The target was the Lactobacillaceae UPF0122 protein FD40_GL000774: MKIEKNERLTQLFGFYGILLTDIQQQYFSDYYFADLSLAEIAENSSVSRQAIFDNLKRTVKLLEDYEAKLKLAAHFTQIDEGLDVVLAKLEQHELESATTEVRKIKKIIEEN

The starting binder was a 120-residue nanobody: QVQLVESGGGLVQAGGSLRLSCAASGSILSYQFLGWYRQAPGKQREVVATSILGLVTVYADSVKGRFTISRDNDKNTVDLQMNNLKPEDTADYYCRAAKLTESGSWEDYWGQGTQVTVSS

Predicted starting complex, target first:
């Protein structure tokens, strides 16, 4: 019994983890950050492996639901990519083009 | 490290308003989460309003449309404007600043709280 690990989930937890219950936060951190197995978490928490698995699945779904509504990860990616473009334009001494890109980034922030 | 001090609590009649303020002794810019929580007698502490990265604000369903969180980076404050107060809003209110560390634990600071009592 295992749940897929990926860096997207830890990124979403960085944005929305504060909105989870304390137990959801603890199990997520144990599994994804401390790299404990479901069995180890279950033993430490005195509950079944199935209970840990079910809680983690629910937590992952909740994180994805928050991202679907709030899109912080998507917007952060757009801003980061735009800043790379700004840096490239500044290195090429293209000040007007860099300024235009900054205005696009600010518009992304304003639409939220 | 930041210290948080709440103010603005007190006794107010139902339908009234209060503004809570949370003053930080250090910079609040490095924390992903700035928010207000409350704990009523005999209940668990619950979230009231959270600002995530200054980009998104999330409110408890029970306070939507009545409460507004705001931050002032120049004054290092996080405020909670509470309108149309109800007796059910009676609680100790706490300010929180939190940051997720690379180890998956929270670097977490709480104020000592300010009491809000709403009389009917």
């Amino acid at each position: 019994m295992k749940i897929e690990k990926n860096e997207r989930l830890t990124q979403l937890f960085g944005f929305y983890g504060i909105l989870l219950t304390d137990i959801q936060q603890q199990y997520f951190s144990d599994y994804y950050f401390a790299d404990l197995s479901l069995a180890e978490i279950a033993e430490n928490s005195s509950v079944s492996r199935q209970a840990i698995f079910d809680n983690l699945k629910r937590t992952v779904k909740l994180l994805e639901d928050y991202e679907a509504k709030l899109k912080l990860a998507a917007h952060f990616t757009q801003i980061d990519e735009g800043l790379d473009v700004v840096l490239a334009k500044l290195e090429q001494h293209e000040l007007e083009s860099a300024t235009t890109e900054v205005r696009k980034i600010k518009k992304i922030i304003e639409e939220n | 490290q930041v210290q948080l001090v709440e103010s603005g609590g007190g006794l107010v009649q139902a339908g009234g308003s209060l503004r809570l303020s949370c003053a930080a002794s250090g910079s609040i810019l490095s924390y992903q989460f700035l928010g207000w929580y409350r704990q009523a007698p005999g209940k668990q502490r619950e979230v009231v309003a959270t600002s995530i990265l200054g980009l998104v604000t999330v409110y408890a369903d029970s306070v939507k449309g009545r409460f507004t969180i705001s931050r002032d980076n120049d004054k290092n404050t996080v405020d909670l404007q509470m309108n149309n107060l109800k007796p059910e809003d009676t609680a100790d209110y706490y300010c929180r600043a939190a940051k997720l560390t690379e180890s998956g634990s929270w670097e977490d600071y709480w104020g000592q709280g300010t009491q809000v009592t709403v009389s009917s």

The site was a largely hydrophobic surface formed by target helices. From CDR1, binder F33 lay against target F15 and I18. In CDR2, I52, L53, L55, V56 and V58 covered target F15, L19, L70, L72 and I109. In CDR3, R96 met target I18, L100 met F13, the G104 backbone hydrogen-bonded to S29, and W106 rested among target F13, G17, I18 and Q25. All structures and binding outcomes here were computed, not measured.

The first variant changed A to S at position 98 and S to T at position 105. Relative to the starting design, it probably bound worse. The original CDR3 residues only grazed target I18 and S29, respectively, and the variant could not be placed reliably, so the contacts did not explain the loss.

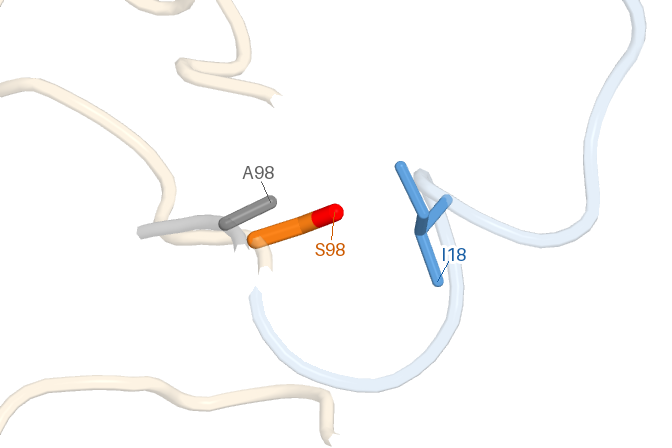
A to S at position 98 beside target I18, with the old side chain gray, the new one orange and the target blue. These views use one predicted model apiece and draw its polar contacts as dashes; some don't hold up in repeat predictions, and the text doesn't count them.

After F to S at position 33 and L to V at position 100, predicted affinity was about unchanged. Binder S33 kept target I18 but lost F15, while V100 still met F13. The backbone hydrogen bond to target S29 moved from G104 to S103, and W106 traded its hydrogen bond to Q25 for contact with G14. A ring at position 33 seemed dispensable.

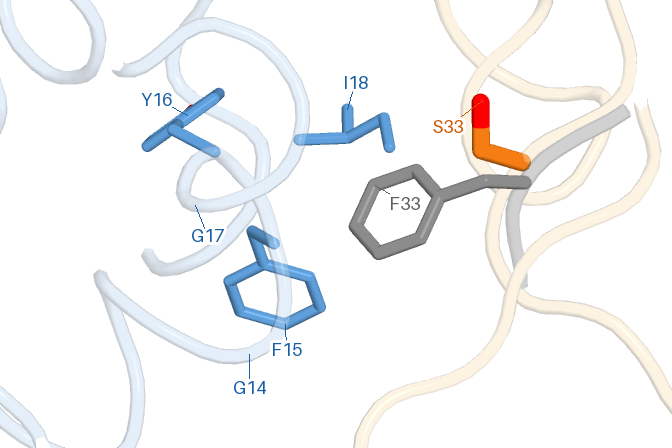
F to S at position 33, with target G14 through I18.

Q to H at position 32 with V to E at position 56 gave far weaker predicted binding than the start. Binder Q32 had only brushed target G14, whereas V56 had rested on L70 and L72. No reliable pose emerged, but a charge beside two leucines was the likelier cause, since burying a carboxylate strips away its water.

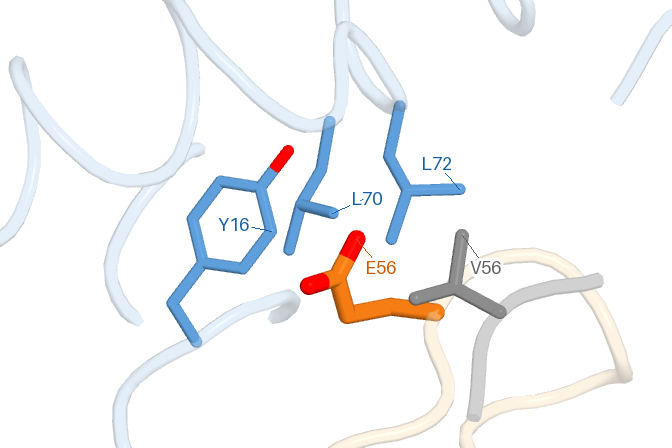
V to E at position 56, overlaid on the earlier pose, with target Y16, L70 and L72.

The prediction for L to I at position 100 and S to R at position 103 was binding essentially unaffected. Binder I100 reached target G14 as well as F13, and the new arginine bonded to S29 through its backbone. Added packing by A98 and W106 may have offset the loss of the W106 hydrogen bond to target Q25.

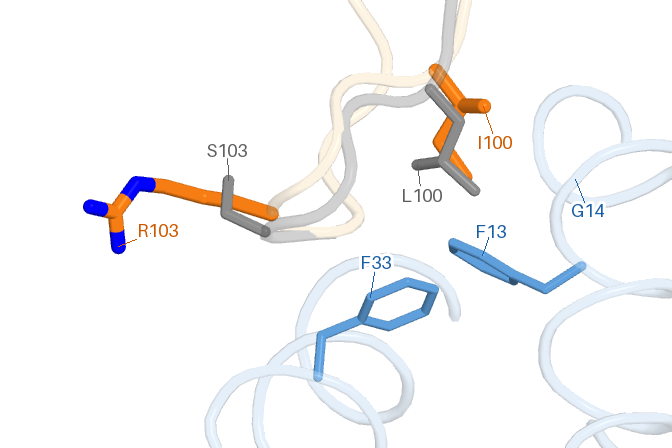
L to I at position 100 and S to R at position 103, with target F13, G14 and F33.

Relative to the start, F to D at position 33 with W to S at position 106 probably bound far worse. Together the two rings had covered target F13, F15, G17, I18 and Q25, and the variant had no dependable pose. Replacing both with small polar groups plausibly removed too much hydrophobic surface.

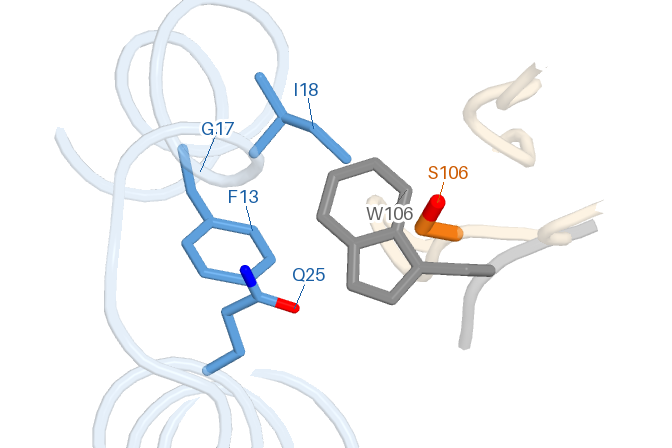
W to S at position 106, overlaid on the earlier pose, with target F13, G17, I18 and Q25.

After T to S at position 57 and W to F at position 106, predicted affinity was greatly improved. Position 57 made no lasting target contact in either form. Binder F106 kept target F13, G17, I18 and Q25 without the indole's hydrogen bond, and the S103 backbone gained a bond to S29. The smaller ring may have let CDR3 settle better, although neither substitution was tested alone. Both were carried forward.

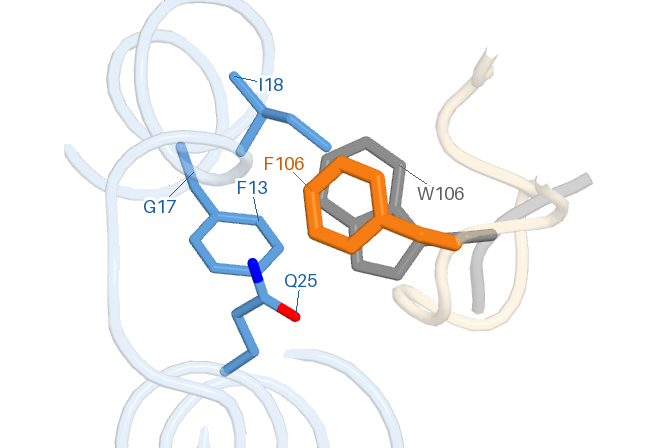
W to F at position 106, with target F13, G17, I18 and Q25.

F to H at position 33 with S to G at position 103 was modelled as roughly equivalent to this new best design. Binder H33 held target I18 and hydrogen-bonded to the backbone of G14 and F15, while I52 shifted from L19 to F15 and Y16. Polar bonds apparently made up for lost ring packing. Glycine kept the backbone bond to target S29, which needed no side chain.

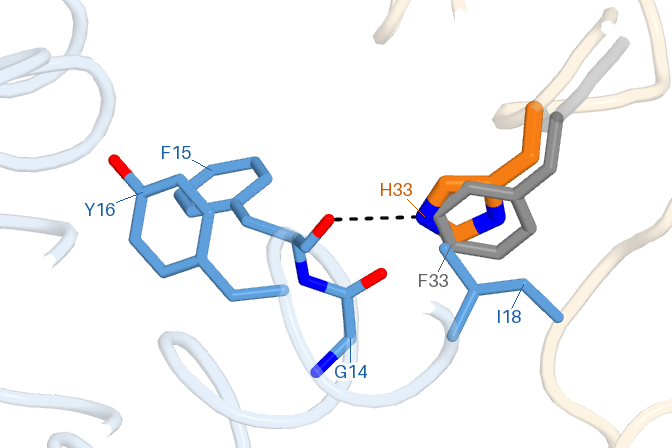
F to H at position 33, with target G14, F15, Y16 and I18.

For F to D at position 33 and V to I at position 58, the computed result was poorer binding. Binder D33 kept target I18 but lost F15, and I58 moved from L19 to L70, while Q32 gained a bond to the G14 backbone. Serine had lost F15 without evident cost, so the charge or the larger residue at 58 seemed more likely responsible.

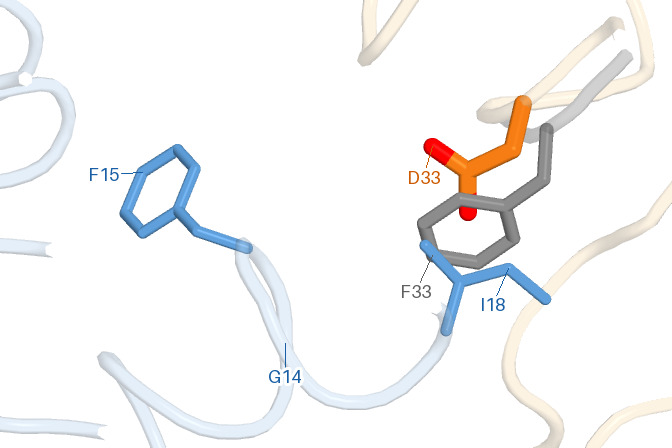
F to D at position 33, with target G14, F15 and I18.

Compared with the best design so far, L to W at position 55 with R to W at position 96 probably bound far worse. Binder L55 had lain on target L72 and F76, and R96 had skimmed I18. The nanobody now took a different pose, with W55 on target R103 and K106 and W96 on target H93 and L95. The original arrangement may have lacked room for one or both indoles.

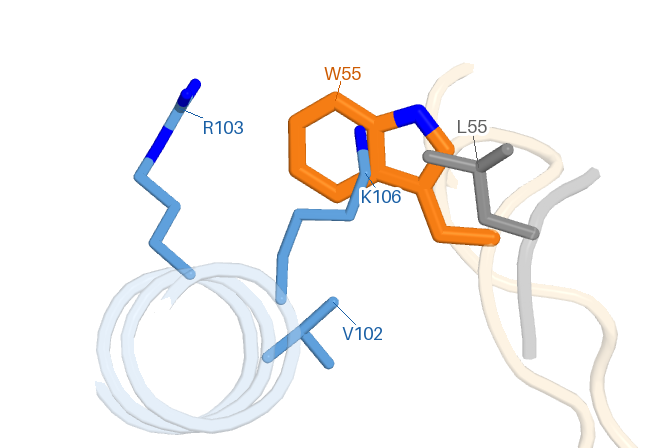
L to W at position 55, with the old binder overlaid on the new pose beside target V102, R103 and K106.

After S to N at position 103 and G to N at position 104, expected affinity was reduced. Both backbone hydrogen bonds to target S29 disappeared, and N104 leaned on target F33 instead. Glycine permits backbone angles that other residues find costly, and this loop may have relied on them.

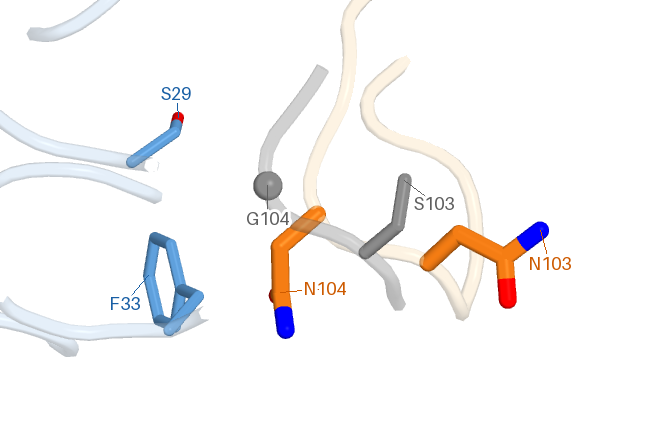
S to N at position 103 and G to N at position 104, with target S29 and F33.

L to V at both positions 55 and 100 gave far weaker modelled binding than the best design so far. The leucines had contacted target L72 and F76, and F13, respectively, and the variant could not be placed with confidence. V100 had been tolerated in an earlier background, so suspicion fell on position 55, where valine may have been too short.

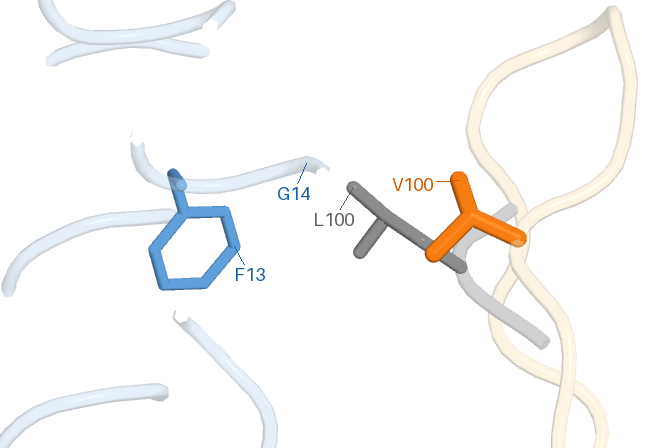
L to V at position 100, overlaid on the earlier pose, with target F13 and G14.

The prediction for F to I at position 33 and V to W at position 58 was poorer binding. Binder I33 retained only target I18. W58 spread across target L19, Y66 and L70, but binder T50 and I52 both lost L19, with I52 moving to F15 and Y16. The large ring may have won its contacts by displacing its neighbours.

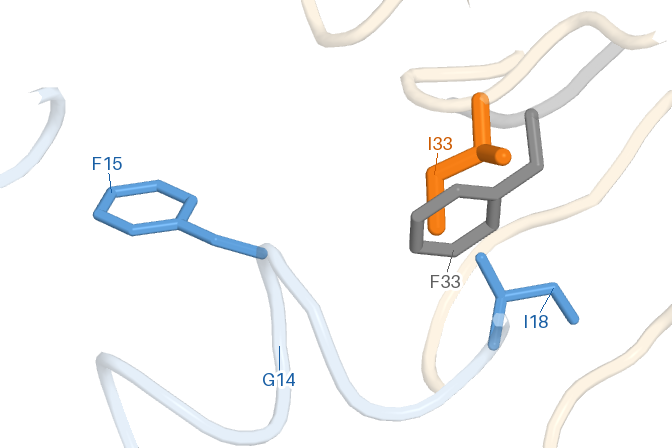
F to I at position 33, with target G14, F15 and I18.

Relative to the best design so far, F to H at position 33 with L to F at position 53 probably bound about the same. Binder H33 kept target F15 and I18 and bonded to the G14 backbone, while F53 met F15 and F76 as leucine had. Both replacements seemed to do much the same job as the originals.

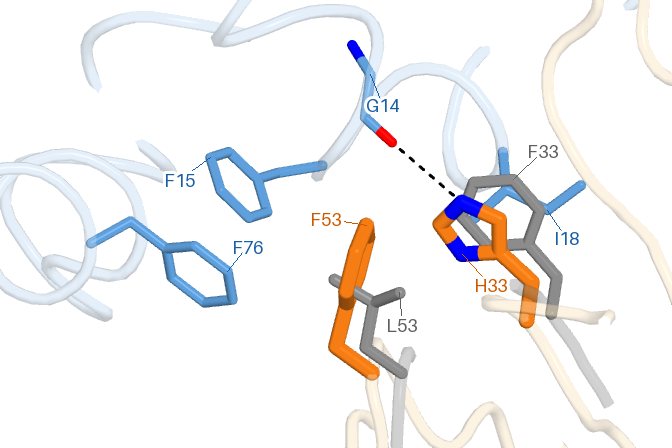
F to H at position 33 and L to F at position 53, with target G14, F15, I18 and F76.

After F to W at position 33 and G to T at position 104, computed affinity was sharply reduced. Binder W33 added contact with target G14 and a bond to the F15 backbone, while I52 moved from L19 to Y16. T104 lay against target F33, and both bonds to S29 were lost. This again suggested a need for glycine, though tryptophan's bulk could have contributed.

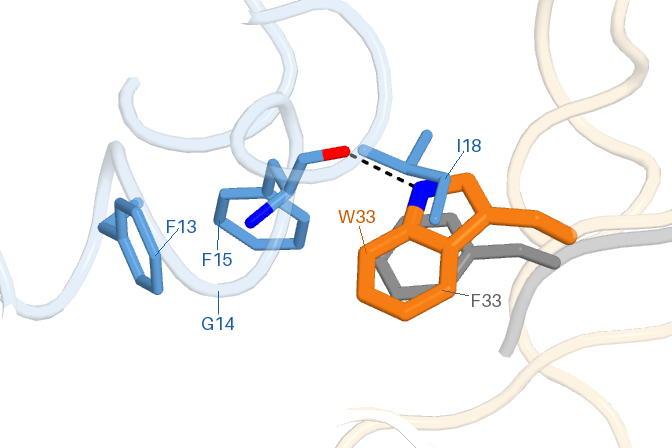
F to W at position 33, with target F13, G14, F15 and I18.

I to L at position 28 with S to T at position 105 gave stronger predicted binding than the best design so far. Position 28 in CDR1 still had no persistent target contact, and position 105 still only grazed target S29, so the contacts did not explain the gain. Both substitutions were carried forward.

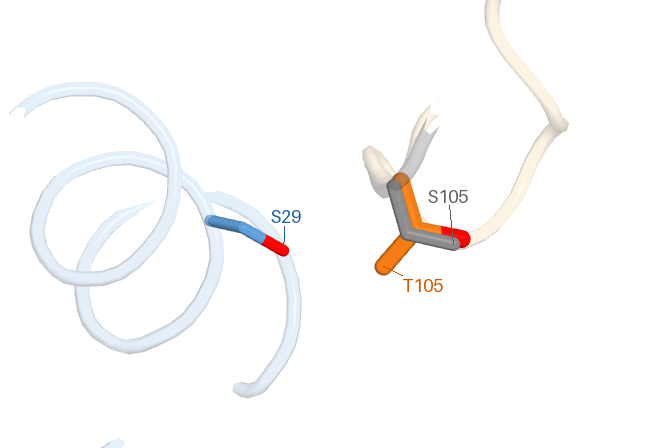
S to T at position 105, with target S29.

For L to N at position 53 and G to Y at position 104, the modelled result was poorer binding than the updated best design. Binder N53 lost target F76 and scarcely reached F15, which binder F33 also lost. Y104 kept its backbone bond to target S29 and met target F33, but the S103 bond disappeared. Either reduced hydrophobic cover or a disturbed loop could have accounted for this.

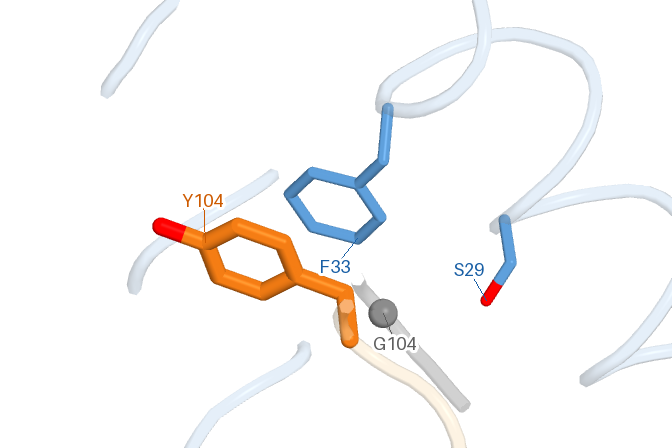
G to Y at position 104, with target S29 and F33.

Against the best design so far, L to F at position 53 with A to S at position 98 probably bound about the same. Binder F53 kept target F15 but not F76, and binder F33 lost F15. S98, like alanine, only brushed target I18. S98 and T105 were tolerated together here, so their cost in the first variant apparently depended on the surrounding sequence.

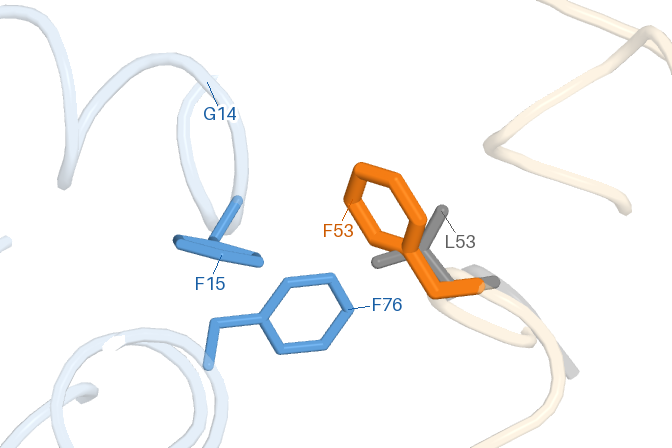
L to F at position 53, with target G14, F15 and F76.

After L to F at position 53 and D to S at position 108, predicted affinity was essentially unchanged. Binder F53 again held target F15 without F76, while binder F33 let go of F15. Position 108 in CDR3 made no sustained target contact either way, and its charge seemed to matter little.

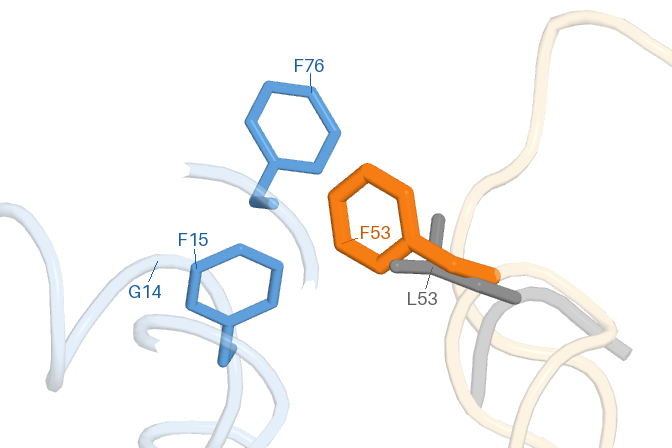
L to F at position 53, beside target G14, F15 and F76.

L to F at position 53 with S to G at position 103 was computed to be about equivalent to the best design so far. The same rearrangement appeared around target F15, and G103 preserved the backbone bond to S29. This was further evidence that the serine side chain was dispensable.

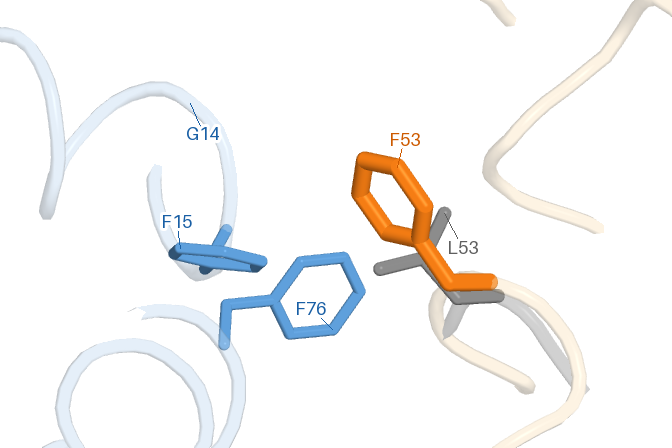
L to F at position 53, shown with target G14, F15 and F76.

The best design overall was: QVQLVESGGGLVQAGGSLRLSCAASGSLLSYQFLGWYRQAPGKQREVVATSILGLVSVYADSVKGRFTISRDNDKNTVDLQMNNLKPEDTADYYCRAAKLTESGTFEDYWGQGTQVTVSS

It carried I to L at position 28, T to S at position 57, S to T at position 105 and W to F at position 106. It was predicted to bind far better than the start, with moderate confidence in the modelled interface.

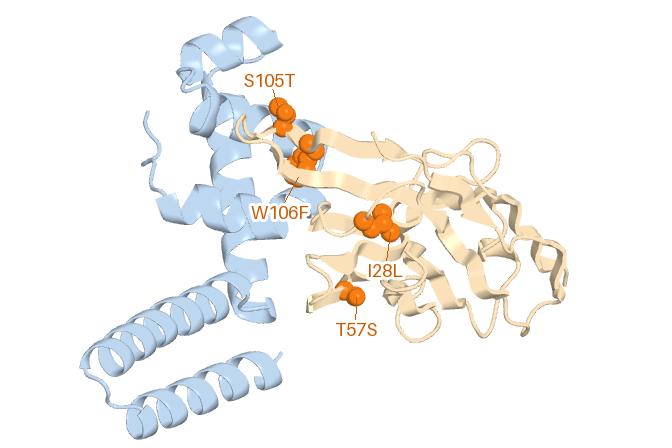
The final complex, with the target pale blue, the binder pale orange and the side chains that differ from the start as orange spheres.

Overall, the predictions favored hydrophobic side chains of measured size on this helical surface. Binder F106 covered target F13, G17, I18 and Q25 and arrived, alongside S57, with the largest gain, while an aliphatic residue at 100 met F13. In CDR2, T50, I52, L53, L55, V56 and V58 covered target F15, L19, L72 and F76, with leucine preferred at 55 and either leucine or phenylalanine accepted at 53. The polar anchor was target S29, held by the backbone at binder positions 103 and 104. Position 103 tolerated serine, glycine or arginine, but every variant that replaced G104 fared worse. Binder position 33, over target I18, accepted phenylalanine, histidine and, in the starting background, serine.

The predictions disfavored variants with acidic residues at 33 or 56, small polar residues at 53 or 106, larger residues at 58, valine at 55, or tryptophan at 33, 55 or 96. Because the substitutions came in pairs, each of these single-position preferences remained an inference.